# Reading a minibinder's interface with a PAAR domain-containing protein

The binder covered a broad surface of its target, a PAAR domain-containing protein from Enterobacterales, running from a helical region across strands and loops that mix hydrophobic and charged side chains. The binder itself was an 89-residue minibinder.

Target sequence: MERQYDNELTPELLARLNHSSFTAEELAELDDEVRALVAEQEASRRQHPIIAIYRPAVAGCLTRNGGTGDEFNPDSEKGRKIRLKNGVWASVLTESCTVSYPDGSHARIVSSAGNRNRLNGQGVAVVGSILDNGDEIISTPQGSNIMIVREGAMLPDDFLVTPGV

Starting binder sequence: SKDVEKAEREIQKLVNLAKRFIKRLKIKDKEKKRQMVIKLMATFYDNLMEGGGKLYIVTQVNKKKDYATFAIDLDTFKLTFVESTVKPN

Predicted structure:
């Protein structure tokens, strides 16, 4: 079974995302100015709690109507790829990337993170992105990269907006 | 763009801080060095993407909702500008 991840913000995931990255030992080795800066930032984040996540869609993502995000292989150094747990490198999908169906038809991704996250000028596709046939990406096989939205954050005007329809 | 340059300087300060952390903690392991850089950036930025040996940071750079993307090479810790929505004038 291929592992798939969605945008559900479970209590377990939320707790993990809110956990301080630094151990007490690490903080003790900082000078006082740096320790205060880190503490101030962590306190600020607690005042603006995480309200949503969006996971970047990579090749092998699944859609509601049975589509699968296509792997593409741009120039290997220009493509952004994420390593899956099975060791496979999967390309991050964007607007204009394609989805393939069992009947041989295709659709294109038309909504994305927009200005919030771009790759080569194209908005990064996420779980929740819409296709030109009205289908929706519902899961992605990568679980390591998460786009976090906090209370009070302003999303760009093009975030998950379907152009021209 | 001055907004993009300011954002780059702020990220560069954090890269330099991460390098100082690595030195003071005497971290020798390559993967542990990478994780220190990643966790320090994750403290200050919510919009990160790791891929292809780089850490990408996307951040708002002005009140017009312009964004810029930067990359940190996770082997050399070199910071580079990738792209922005700021229109040239």
């Amino acid at each position: 079974m291929e592992r798939q991840y969605d945008n559900e913000l479970t209590p377990e995931l939320l707790a993990r995302l809110n956990h301080s990255s630094f151990t007490a030992e690490e903080l003790a080795e900082l000078d006082d100015e740096v320790r205060a800066l880190v503490a101030e930032q962590e306190a600020s984040r607690r005042q603006h709690p995480i309200i949503a996540i969006y996971r970047p869609a990579v090749a092998g993502c699944l859609t509601r109507n049975g589509g699968t995000g296509d792997e593409f292989n741009p120039d290997s150094e220009k493509g952004r790829k994420i390593r899956l747990k099975n060791g496979v490198w999967a390309s991050v999908l964007t607007e204009s990337c394609t989805v393939s169906y069992p009947d041989g038809s295709h659709a294109r991704i038309v909504s994305s993170a927009g200005n919030r996250n771009r790759l080569n000028g194209q908005g990064v596709a996420v779980v929740g992105s819409i296709l030109d046939n009205g289908d929706e990406i519902i899961s992605t096989p990568q679980g390591s990269n998460i786009m976090i939205v906090r209370e009070g954050a302003m999303l760009p005007d093009d975030f998950l907006v379907t152009p021209g329809v | 763009s001055k907004d993009v340059e300011k954002a780059e300087r702020e990220i560069q300060k954090l890269v330099n801080l991460a390098k100082r952390f690595i030195k003071r903690l005497k971290i020798k392991d390559k993967e542990k060095k990478r994780q220190m850089v990643i966790k320090l950036m994750a403290t200050f930025y919510d919009n990160l993407m790791e891929g292809g040996g780089k850490l990408y940071i996307v951040t708002q750079v002005n009140k017009k909702k312009d964004y810029a993307t930067f990359a940190i090479d996770l082997d050399t810790f070199k910071l580079t500008f990738v792209e922005s929505t700021v229109k040239p004038n």

All structures and binding outcomes here were computed, and none was measured in the laboratory. Each design added one or two substitutions to the running best, initially the starting binder. Residues belong to the binder unless marked as the target's.

## 1. Y56->F

Introduced into the starting binder, Y56->F produced no net change in predicted binding. On strand 2, either ring lay against target R80, suggesting that the tyrosine hydroxyl contributed little. Y56 stayed.

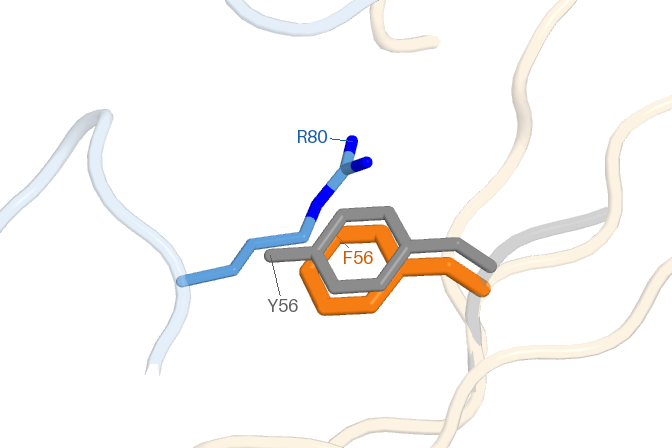
Y56->F beside target R80, with the old side chain gray, the new one orange and the target blue. In every panel, a dashed line is a polar contact in that particular model; a bond that most other predictions lack is treated as absent in the text.

## 2. D46->W and E83->H

D46->W with E83->H yielded a binder predicted to grip less firmly than the running best, and both were dropped. Loop residue D46 had formed salt bridges with target R45 and R150 and touched target I148; tryptophan kept only packing against R150. On strand 4, histidine lost E83's hydrogen bonds to the backbone of target N120 and G121. Either loss could have mattered.

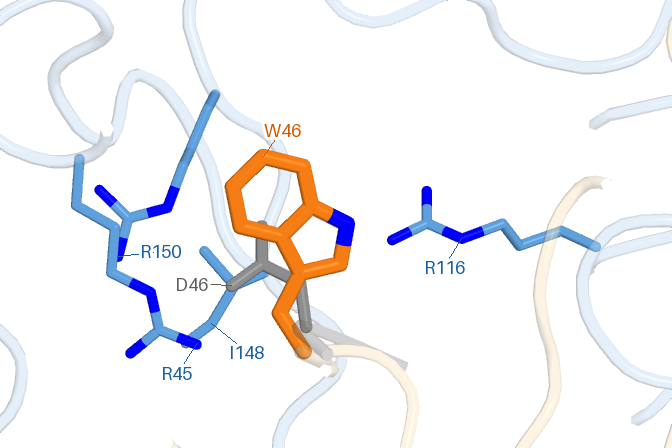
D46->W with target R45, R116, I148 and R150.

## 3. Y67->W

Y67->W probably made no difference to modelled binding and was not kept. The larger ring on strand 3 preserved packing with target N115, R116 and P156. A hydrogen bond to the backbone of target M154 disappeared, apparently at little cost.

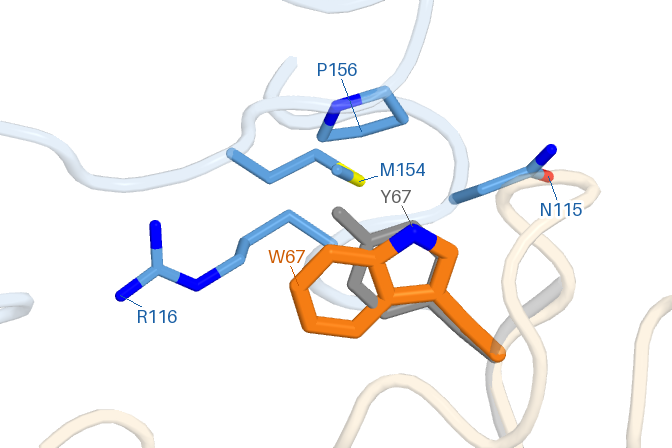
Y67->W with target N115, R116, M154 and P156.

## 4. K65->H

For K65->H, predicted affinity was similar to that of the running best. This loop position still touched target M154 but lost its salt bridge to target D157. Such bridges often contribute little when water competes for the charges. K65 remained.

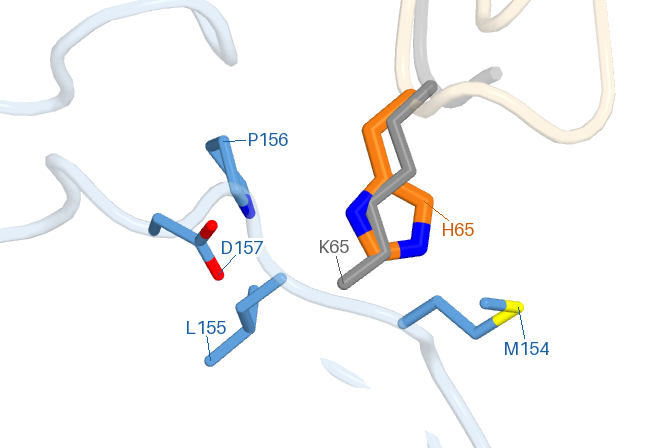
K65->H near target M154 through D157.

## 5. G51->S

Following G51->S, the binder was expected to bind more tightly. Glycine on strand 1 had only grazed target K81. Serine hydrogen-bonded to that residue's backbone and rested against target R80, while M49 gained contact with target I82. A small polar side chain plausibly helped anchor the strand. This design became the running best.

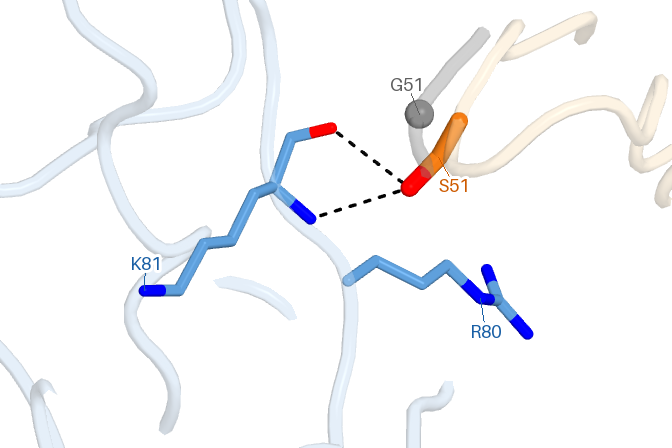
G51->S beside target R80 and K81.

## 6. E83->Y

When evaluated, E83->Y neither helped nor hurt computed binding. Tyrosine exchanged the hydrogen bonds to target N120 and G121 for packing against target R118, which may have compensated. E83 was retained.

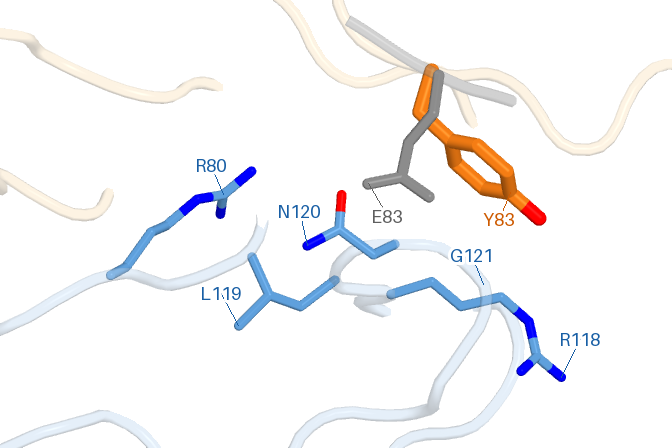
E83->Y with target R80 and R118 through G121.

## 7. T85->I

Introduced into the running best, T85->I produced a loss in predicted binding and was discarded. This loop residue kept its contact with target N115 and added target R118, but M49 lost contact with target I82 and N145. The local gain may have been outweighed by poorer fit elsewhere.

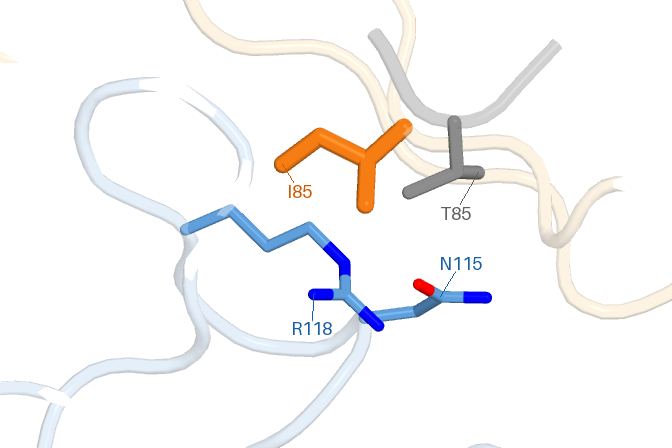
T85->I beside target N115 and R118.

## 8. Y56->N

Y56->N yielded a binder predicted to hold the target less firmly, so Y56 stayed. Asparagine scarcely reached target R80, and hydrogen bonds from S51 to target K81 and from E83 to target N120 vanished. Since phenylalanine had been tolerated, the useful feature was probably a broad ring against the arginine.

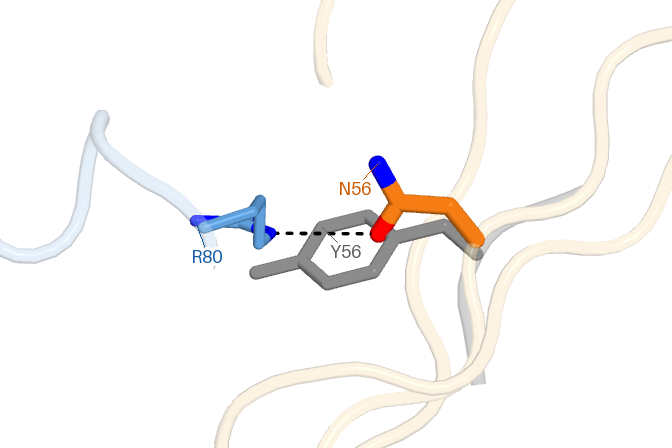
Y56->N beside target R80.

## 9. A42->E and E83->W

Together, A42->E and E83->W probably left modelled binding unchanged, and neither was kept. On helix 2, E42 retained the backbone hydrogen bond to target R45 and added a bond to target S21, while K39 lost its own bond there. W83 traded glutamate's hydrogen bonds for contact with target N115 and R118, resembling the tyrosine exchange.

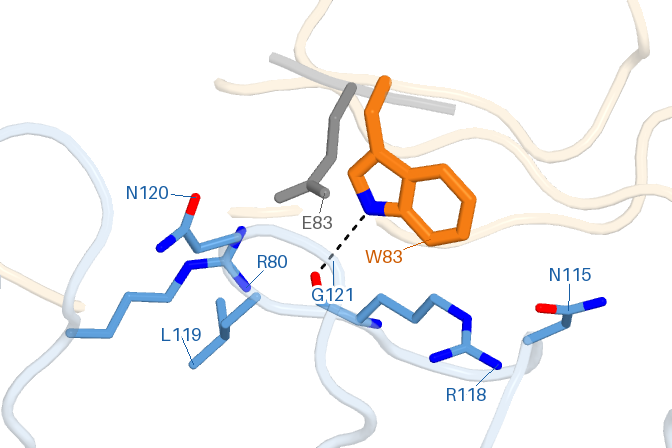
E83->W with target R80, N115 and R118 through G121.

## 10. K65->Q

For K65->Q, predicted affinity was higher, and Q65 joined S51 in the running best. Glutamine stayed against target M154 but gave up the salt bridge to target D157 and a hydrogen bond to the backbone of target L155. The contacts do not explain the gain, nor does charge removal alone, since largely neutral histidine had brought none.

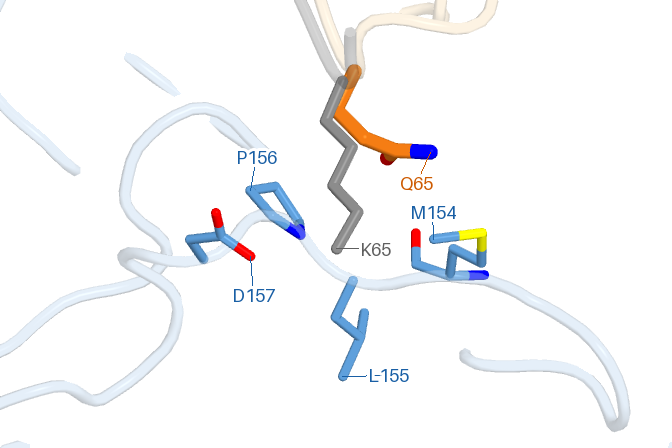
K65->Q near target M154 through D157.

## 11. Y67->Q

Following Y67->Q, the binder was expected to bind less tightly. Glutamine still met target N115 and R116 but no longer reached target P156. A flexible polar chain seemed a poor replacement for a flat ring, and Y67 stayed.

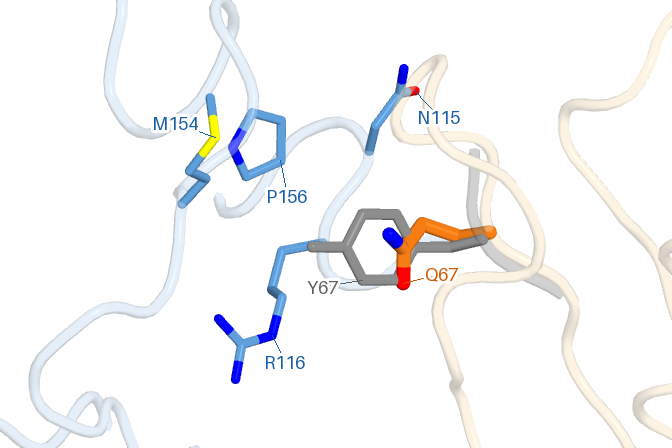
Y67->Q with target N115, R116, M154 and P156.

## 12. Y67->H

On evaluation, Y67->H neither helped nor hurt predicted binding and was not adopted. Histidine also lost target P156, but kept a ring against target N115 and R116 and hydrogen-bonded to the former's backbone. The ring, the new bond or both may explain why it fared better than glutamine.

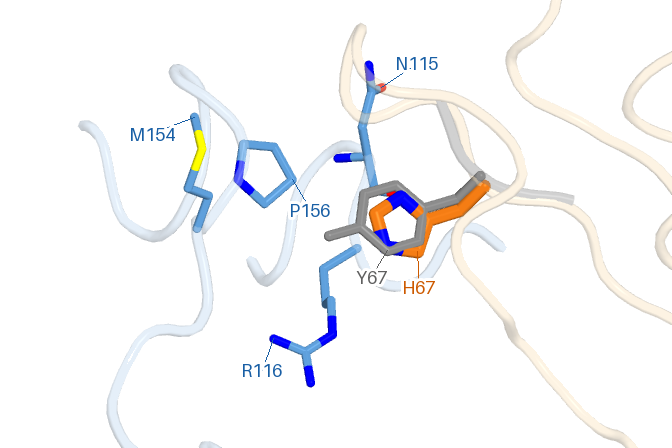
Y67->H with target N115, R116, M154 and P156.

## 13. A42->N and Y67->R

Introduced together, A42->N and Y67->R produced a loss in computed binding and were set aside. N42 bonded to target S21, as E42 had. R67 lost target N115 and P156 and placed its positive charge near target R116, whose backbone lost a hydrogen bond from N47. Repulsion is a plausible cause, although neither substitution was tested alone.

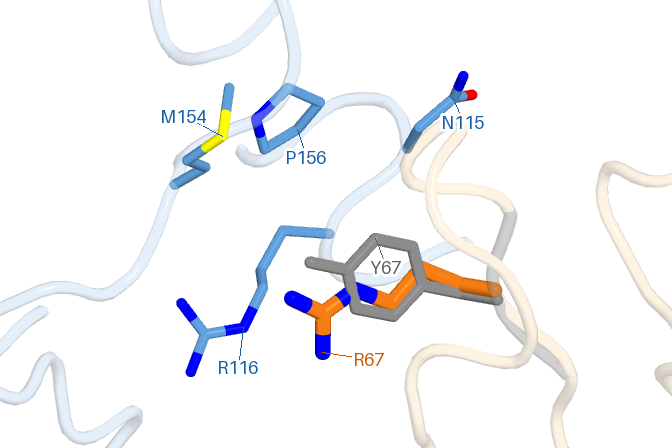
Y67->R with target N115, R116, M154 and P156.

## 14. D46->A and E83->D

D46->A with E83->D yielded a binder predicted to grip far less firmly, and both were rejected. Alanine removed the salt bridges to target R45 and R150, along with the local packing. Aspartate, one methylene shorter than glutamate, no longer bonded to target N120 and G121. Losing both attachments without replacement packing may explain the large drop, but their shares cannot be separated.

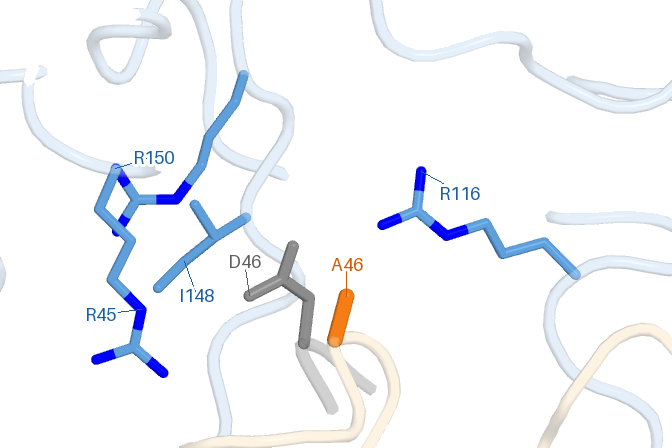
D46->A with target R45, R116, I148 and R150.

## 15. L25->Y

L25->Y probably had no effect on modelled binding, so L25 remained. Leucine on helix 1 had rested against target E29, which tyrosine hardly touched. R20 lost its salt bridge to target D31 while M36 gained contact with target F22 and L30, perhaps balancing the losses.

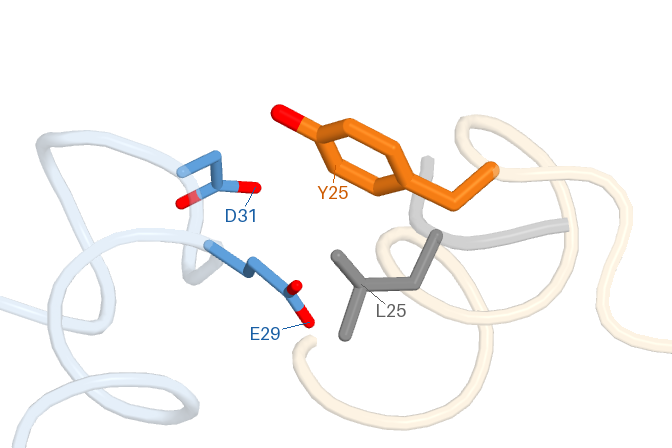
L25->Y near target E29 and D31, with the old binder laid onto the new pose.

## 16. F21->E and G52->E

For F21->E with G52->E, predicted affinity was higher, and both entered the running best. On helix 1, F21 had contacted target F22, E26 and L30. Glutamate instead lay along target L30, D31 and V34 and hydrogen-bonded to the backbone of D31, despite their like charges. In a loop, E52 settled against target W89, which glycine had only brushed. R20 also gained a salt bridge to target E33. Neither substitution can be credited alone.

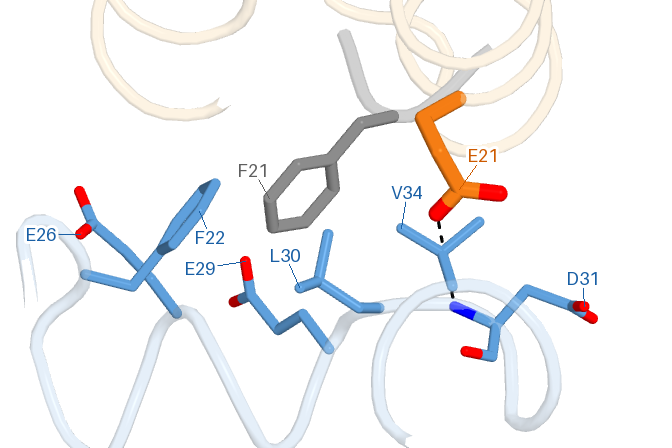
F21->E with target F22, E26, E29, L30, D31 and V34.

## 17. E21->G and K39->E

Following E21->G and K39->E, the binder was expected to bind less tightly, and neither was carried forward. Glycine surrendered nearly all of E21's contacts and may also have destabilized the helix. On helix 2, E39 replaced a salt bridge to target E26 with neighboring negative charges. Both changes could have contributed.

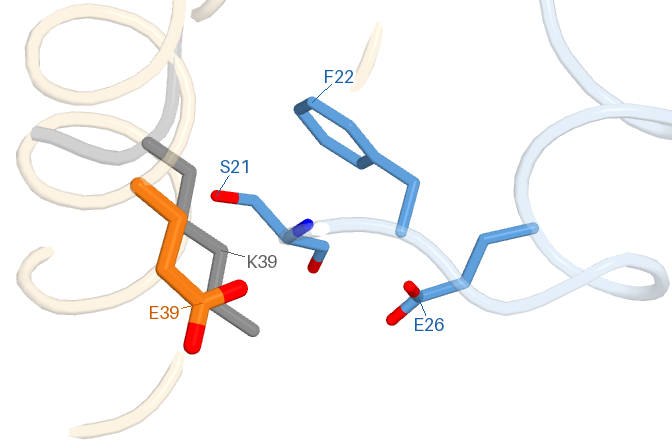
K39->E with target S21, F22 and E26.

## 18. E52->R

When evaluated, E52->R neither helped nor hurt predicted binding. Arginine kept contact with target W89 and added hydrogen bonds to the backbone of target S76 and E77. The sign of the charge seemed to matter little here, and E52 stayed.

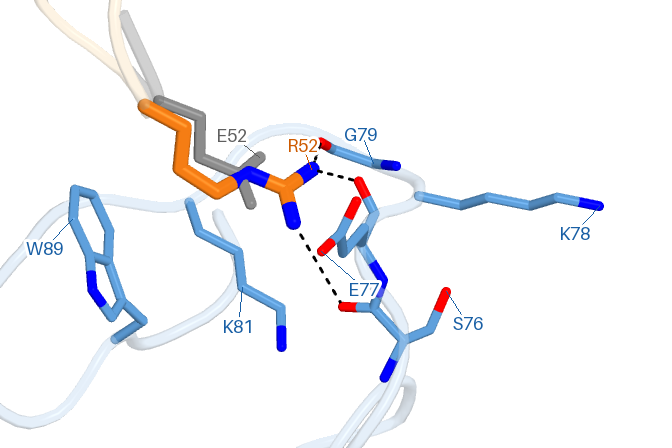
E52->R with target S76 through G79, K81 and W89.

## The best design and what the target wants

The best design combined F21->E, G51->S, G52->E and K65->Q. Its predicted binding was far better than the starting binder's, and its interface was modelled with confidence.

Final binder sequence: SKDVEKAEREIQKLVNLAKREIKRLKIKDKEKKRQMVIKLMATFYDNLMESEGKLYIVTQVNKKQDYATFAIDLDTFKLTFVESTVKPN

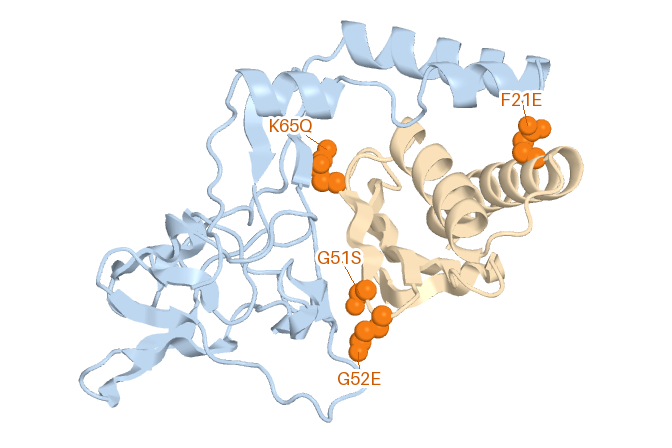
The final complex, with the target pale blue, the binder pale orange and side chains that differ from the start as orange spheres.

The predictions favored rings beside the target's arginines: tyrosine or phenylalanine at binder position 56 against target R80, and tyrosine, tryptophan or histidine at 67 against target R116. They also favored serine at 51 bonding to the backbone of target K81, glutamine at 65 beside target M154, and threonine over isoleucine at 85. Position 83 accepted either glutamate's hydrogen bonds or a large ring's packing.

Paired substitutions gave less direct support for aspartate at 46 facing target R45 and R150, lysine at 39 facing target E26, and glutamate at 21 combined with a long side chain at 52 against target W89.

The predictions argued against replacing the rings at 56 and 67 with amides. With the same caution about pairs, they disfavored removing the charge at 46, shortening the side chains at 21 or 83, and placing like charges beside target E26 or R116, although such a pairing was tolerated beside target D31.